A tryptophan sits in a loop of our target, directly ahead of a pair of closely spaced cysteines. The target is a thioredoxin domain-containing protein from Halobacteria, and its partner here was an 87-residue minibinder. Every structure and binding effect I describe was computed, and none was measured.

The target sequence: MTPRKLLTIAVLIAVLGFGYYSMNAAPVLSDHDYTYQGGIEWHEDPDEAIAVAEEQDKPVLVYYWTTWCTYCQEYDDNHYQNDEIRDELDEYVLLAINLDEPGPGASLAAEHEAAYPPQHVIMTADGDELSRLGGYVEEDRFLEELRAGVDSA

The starting binder: RRKPERFTREFMYELFSEFMEEVLREDPSLSVREFLREFNRRGAEEYGQEELSRAVFEALRDERMQRRLRLYVFLRAVMRLLRRLRR

Predicted complex (target, then binder):
Amino acid sequence: MTPRKLLTIAVLIAVLGFGYYSMNAAPVLSDHDYTYQGGIEWHEDPDEAIAVAEEQDKPVLVYYWTTWCTYCQEYDDNHYQNDEIRDELDEYVLLAINLDEPGPGASLAAEHEAAYPPQHVIMTADGDELSRLGGYVEEDRFLEELRAGVDSA
Amino acid sequence: RRKPERFTREFMYELFSEFMEEVLREDPSLSVREFLREFNRRGAEEYGQEELSRAVFEALRDERMQRRLRLYVFLRAVMRLLRRLRR
């Protein structure tokens, strides 16, 4: 067997070994690769968001999303770029929970029965649910719910 | 007509595998995110958005499916390298 053939076989074994190891090492999806958060700062830890909401006496807007969610991309492109919506978002502590994989938001997601993205839940700093929007809604409807949530808080 | 349990783990695994083979054959440039978005878009047209989204969410929590998606990442990388070498 020639040295070139030996090298080729060794490279193939290394590539297959690395592939096998990679297939067992870590989840393929990560919230670090892409977010549908509109370029706005969101908390990602529920305990942190709630503590801030208590300090600032503000309601919490909880946003459940995934990297494969086509309507989440529409929110990123449209709803979260709307000036009136952005103004209302300033009245909330913003908490974004990625559902691709288990994480710190898993308990809250189960409590809210987050079944498919996008989902928005408005809650008090105490954790009491005020309202929710399941799935896609038009910008005017989203803005209306945000305004109503501020009034209820 | 009663909604069947057609979104079983085996059905989702087969459906993902068929789409994976199609993508790798036609356009191995899709990231995992783009792969899943296109899968969801096509499936929503056929099966309905709500039911499919729930099925995808549950499927992605399955370890066997995660390994299948990692195989996609690996095969995509190999095929992209081979295309680069042929330039």

That tryptophan is Trp68, and at the outset the binder surrounded it with Leu36 and Arg37 from helix 2 and Val56, Phe57 and Leu60 from helix 3. Binder helix 4 lay along the target's stretch from Leu16 to Val28. Each round compared one binder mutation with the baseline, the best design up to that point.

Round one was F74N, which did not appreciably alter predicted binding. Phe74, in binder helix 4, had rested on the target's Leu16 and Gly19. The smaller, polar asparagine kept only Gly19, while binder Arg37 gained a hydrogen bond to target Tyr34. The baseline stood.

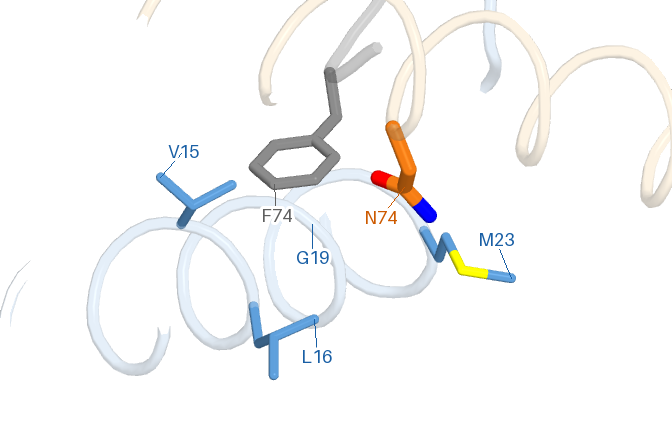
Here is F74N beside target Leu16 and Gly19, with the old side chain gray, the new one orange and target residues blue. Throughout, dashed lines are the polar contacts of just the one model drawn; the text counts only contacts that most of the models share.

In round two's N40W variant, the modelled interaction was weakened. Asn40, in binder helix 2, had only grazed the target's Trp68 and Thr70, and the variant could not be placed reliably. Perhaps there was no room for so large a ring. Asparagine stayed.

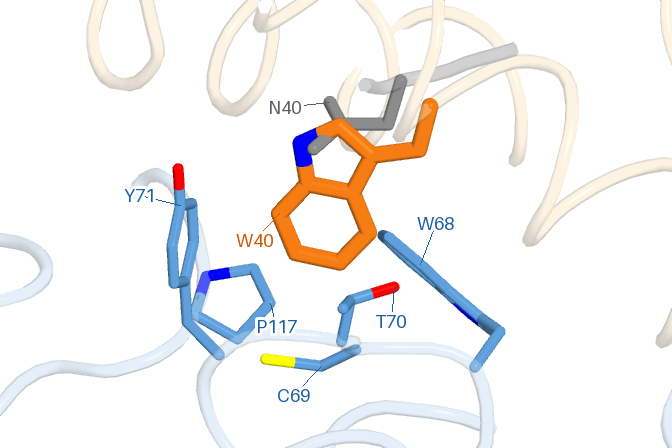
N40W is shown with target Trp68, Cys69 and Thr70.

With R37F, in round three, the baseline was predicted to be far outperformed. The binder's arginine had leaned on target Trp68; phenylalanine covered Cys69, Thr70 and Gln73 as well. A flat, nonpolar ring probably fitted this surface better than a flexible, charged chain. R37F was carried forward.

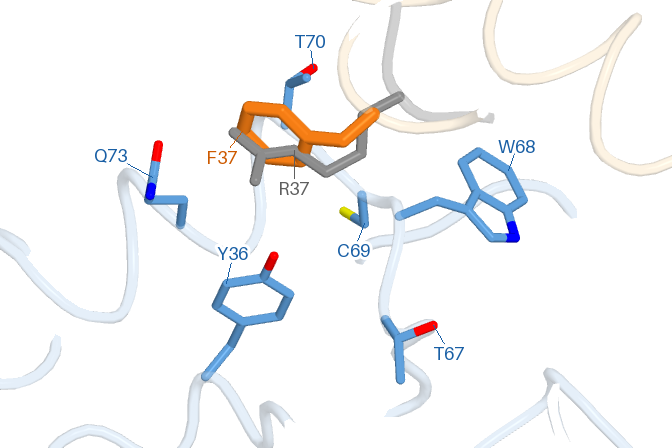
R37F appears among target Trp68, Cys69, Thr70 and Gln73.

Round four brought S53T, and its computed effect on binding was favorable. Ser53, in binder helix 3, had just brushed the target's Trp68, Tyr116 and Pro117. Threonine settled against Trp68 and Pro117, and binder Phe57 picked up target Thr66. The extra methyl group plausibly filled a small gap, and S53T joined the baseline.

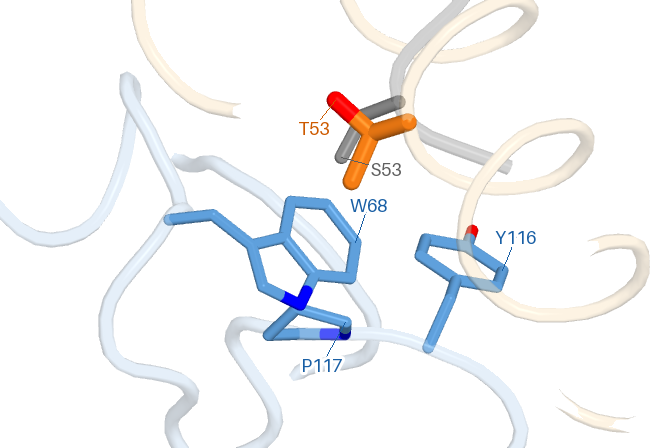
S53T is drawn with target Trp68, Tyr116 and Pro117.

In round five, Q49M reduced predicted binding and was dropped. Gln49, in binder helix 3, had hydrogen-bonded to target Thr70 and lain against Tyr71. Methionine touched both without the bond, and binder Phe74 lost target Met23. A long, greasy chain may have suited this partly polar spot poorly.

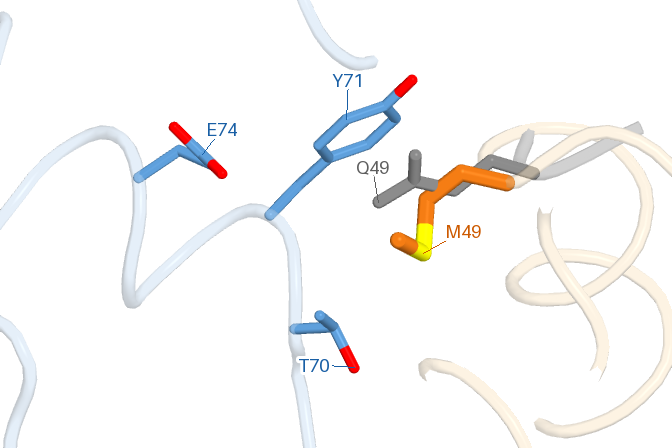
Q49M appears beside target Thr70, Tyr71 and Glu74.

In the R41Y variant of round six, the modelled interaction was preserved. Arginine and tyrosine alike, projecting from binder helix 2, scarcely reached target Thr70, so there was presumably little to gain or lose. Arginine remained.

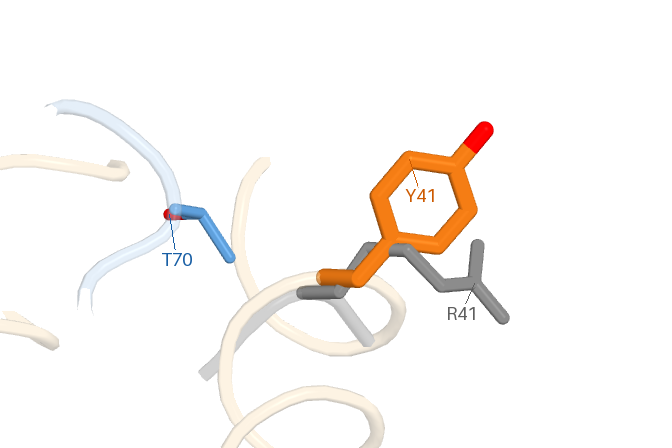
R41Y is shown with target Thr70.

With R70Y, in round seven, the baseline was matched in predicted binding and stayed in place. Arg70, in binder helix 4, then lay against target Met23 and Val28; tyrosine met Met23 and Pro27. The binder's Val32, Leu36 and Phe57 lost contact with target Val28, Leu29 and Thr66, respectively. The contacts don't explain why that cost so little.

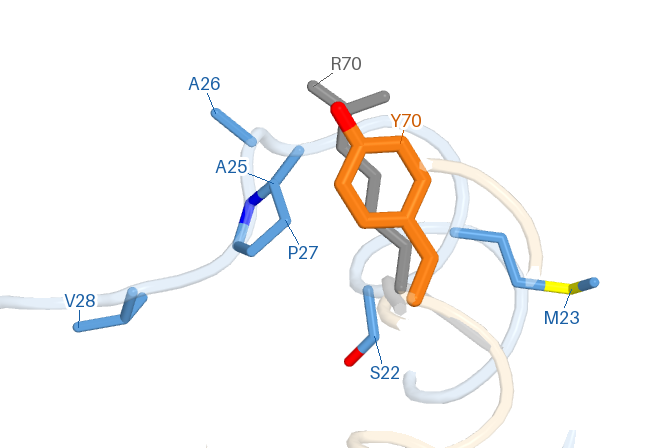
R70Y is drawn with target Met23, Pro27 and Val28.

Round eight was F74T, computed to be neutral for binding. The binder's phenylalanine now spanned target Gly19 and Met23. Threonine touched only Gly19 but hydrogen-bonded to its backbone, possibly an even trade. It was not adopted.

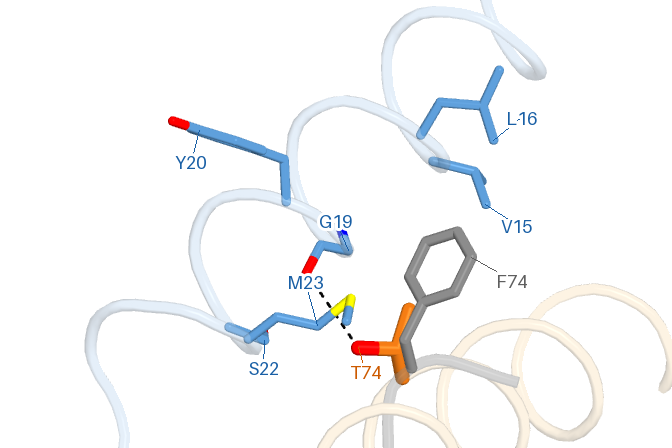
F74T appears alongside target Gly19 and Met23.

In round nine, R33L sharply reduced predicted binding. Arg33, in binder helix 2, had pressed against target Tyr34 and Thr67 while hydrogen-bonding to Tyr36 and the Thr67 backbone. With leucine, no dependable arrangement of the complex emerged. Its shorter side chain cannot donate hydrogen bonds, which suggests that the arginine was a polar anchor. Arg33 was kept.

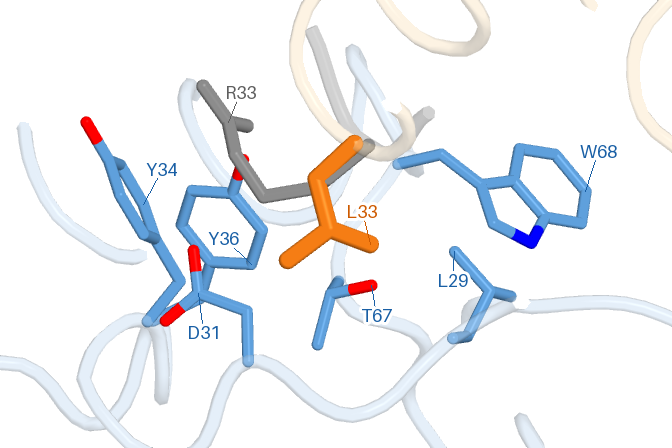
R33L is laid onto the earlier design's pose, near target Tyr34, Tyr36 and Thr67.

In round ten's L60I variant, the computed interaction held about level. Both isomers reached target Trp68 from binder helix 3. Binder Gln49 gained a hydrogen bond to target Glu74, while binder Glu50 lost its packing against target Tyr116, changes that may have cancelled. Leucine stayed.

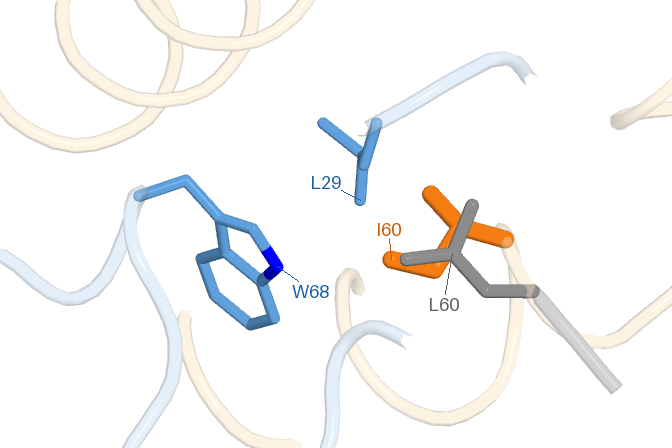
L60I is shown with target Leu29 and Trp68.

With R61H, in round eleven, the baseline was expected to be equalled as a binder, and it was retained. The binder's Arg61 had only skimmed target Leu99, and histidine made no lasting contact, as one might expect at the rim of an interface.

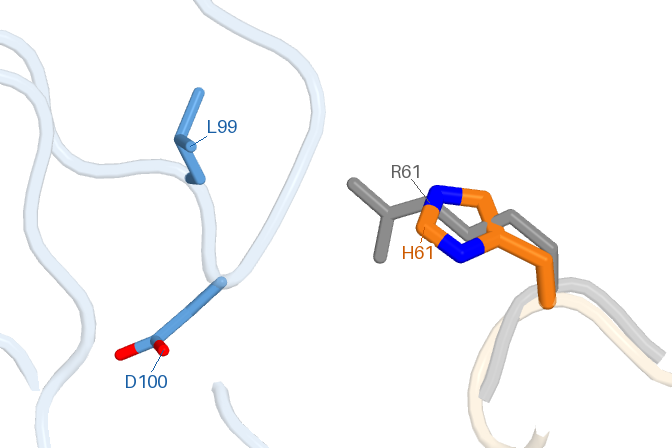
R61H is drawn with target Leu99 and Asp100.

Round twelve brought V73R, and its predicted effect on binding was favorable. Val73, in binder helix 4, had made no consistent contact. Arginine hydrogen-bonded to the target backbone at Met23, Ala26 and Pro27 and lay against Val28. Its length and multiple donors probably let it reach carbonyl oxygens that valine could not use. Binder Ala77 also gained target Met23, while binder Val32 lost target Leu29. V73R was carried forward.

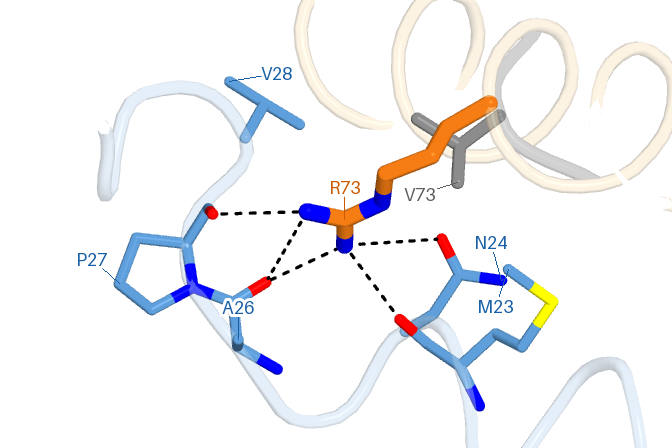
V73R appears with target Met23, Ala26, Pro27 and Val28.

In round thirteen, L36A greatly reduced modelled binding and was discarded. Leu36, in binder helix 2, had bridged target Leu29 and Trp68, whereas alanine reached only Trp68. The binder's Asn40 and Arg41 gained contacts with target Thr70, including a hydrogen bond from Asn40, and its Arg70 lost target Asn24. Those gains apparently could not replace the hydrophobic bridge.

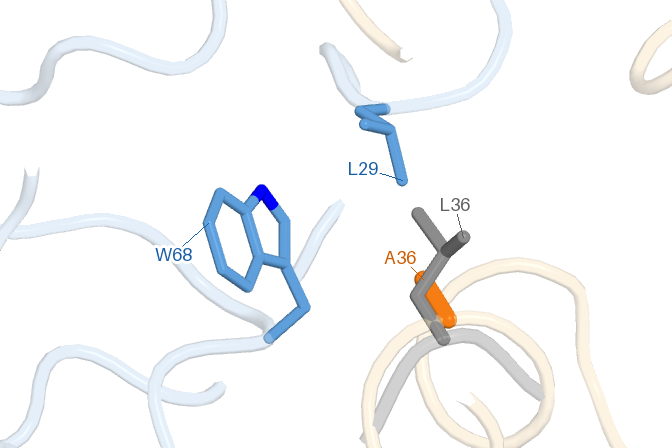
L36A is shown beside target Leu29 and Trp68.

In the Q49T variant of round fourteen, the predicted interaction was preserved. The binder's threonine kept contact with target Tyr71 but gave up glutamine's hydrogen bond to Thr70. Losing that bond alone therefore seems insufficient to explain the earlier methionine result. Glutamine remained.

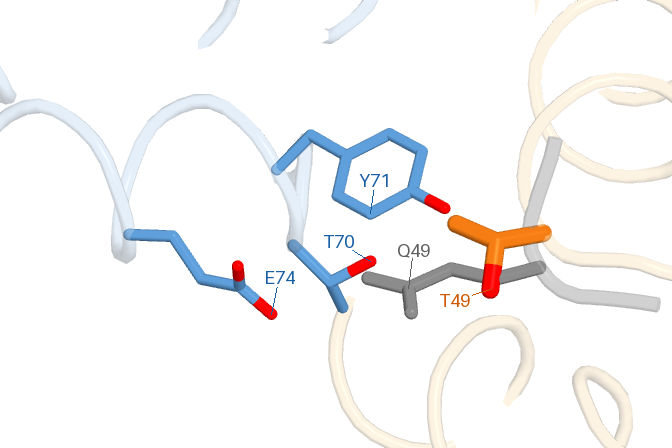
Q49T is drawn with target Thr70, Tyr71 and Glu74.

Against E50V, in round fifteen, the baseline was predicted to be the better binder, and it stood. Glu50, in binder helix 3, had both hydrogen-bonded to target Tyr116 and rested against it. Valine did neither and merely grazed target Tyr71, probably lacking the reach and the acceptor that the Tyr116 hydroxyl invited.

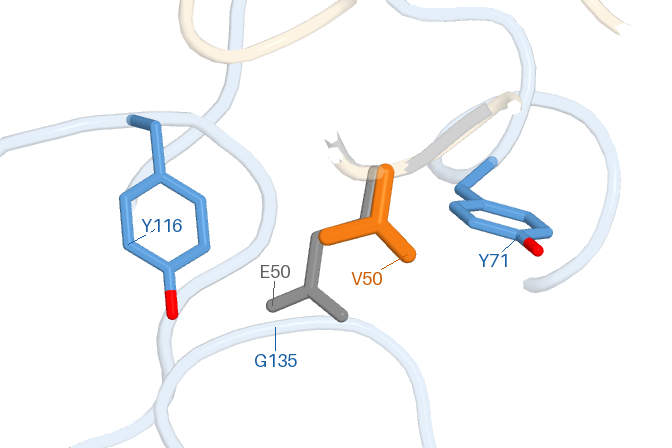
E50V appears with target Tyr71 and Tyr116.

Round sixteen was R41L, with a neutral computed effect on binding. The binder's leucine, like arginine and tyrosine before it, made only glancing contact with target Thr70. The baseline was unchanged.

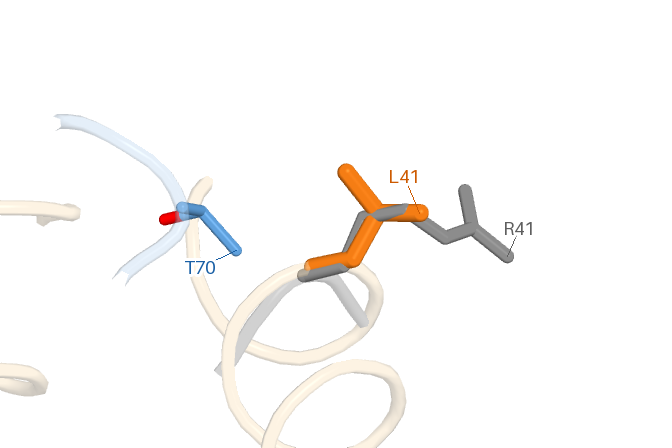
R41L is shown with target Thr70.

The best design overall was thus R37F/S53T/V73R, predicted to bind far better than the starting binder, with a confidently modelled interface.

Its sequence: RRKPERFTREFMYELFSEFMEEVLREDPSLSVREFLFEFNRRGAEEYGQEELTRAVFEALRDERMQRRLRLYRFLRAVMRLLRRLRR

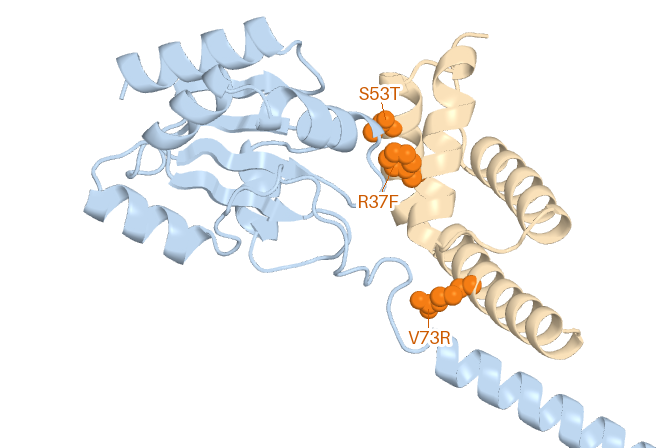
The whole final complex has the target in pale blue, the binder in pale orange and the side chains that differ from the start as orange spheres.

So what did this target want? The predictions favored a snug, largely nonpolar enclosure for its Trp68. On the binder, that meant a leucine at 36, an aromatic ring at 37 and threonine's extra methyl at 53, alongside Val56, Phe57 and either leucine or isoleucine at 60. Around that core they favored long polar side chains with specific partners: binder Arg33 for target Tyr36 and the Thr67 backbone, binder Glu50 for target Tyr116, and binder Arg73 for the target backbone at Met23, Ala26 and Pro27.

Binder positions 41, 61, 70 and 74 tolerated the replacements tried without benefiting, and 49 accepted glutamine or threonine. The changes to avoid, by these predictions, were tryptophan at 40, methionine at 49, valine at 50 and, above all, shrinking Leu36 to alanine or trading Arg33 for nonpolar leucine.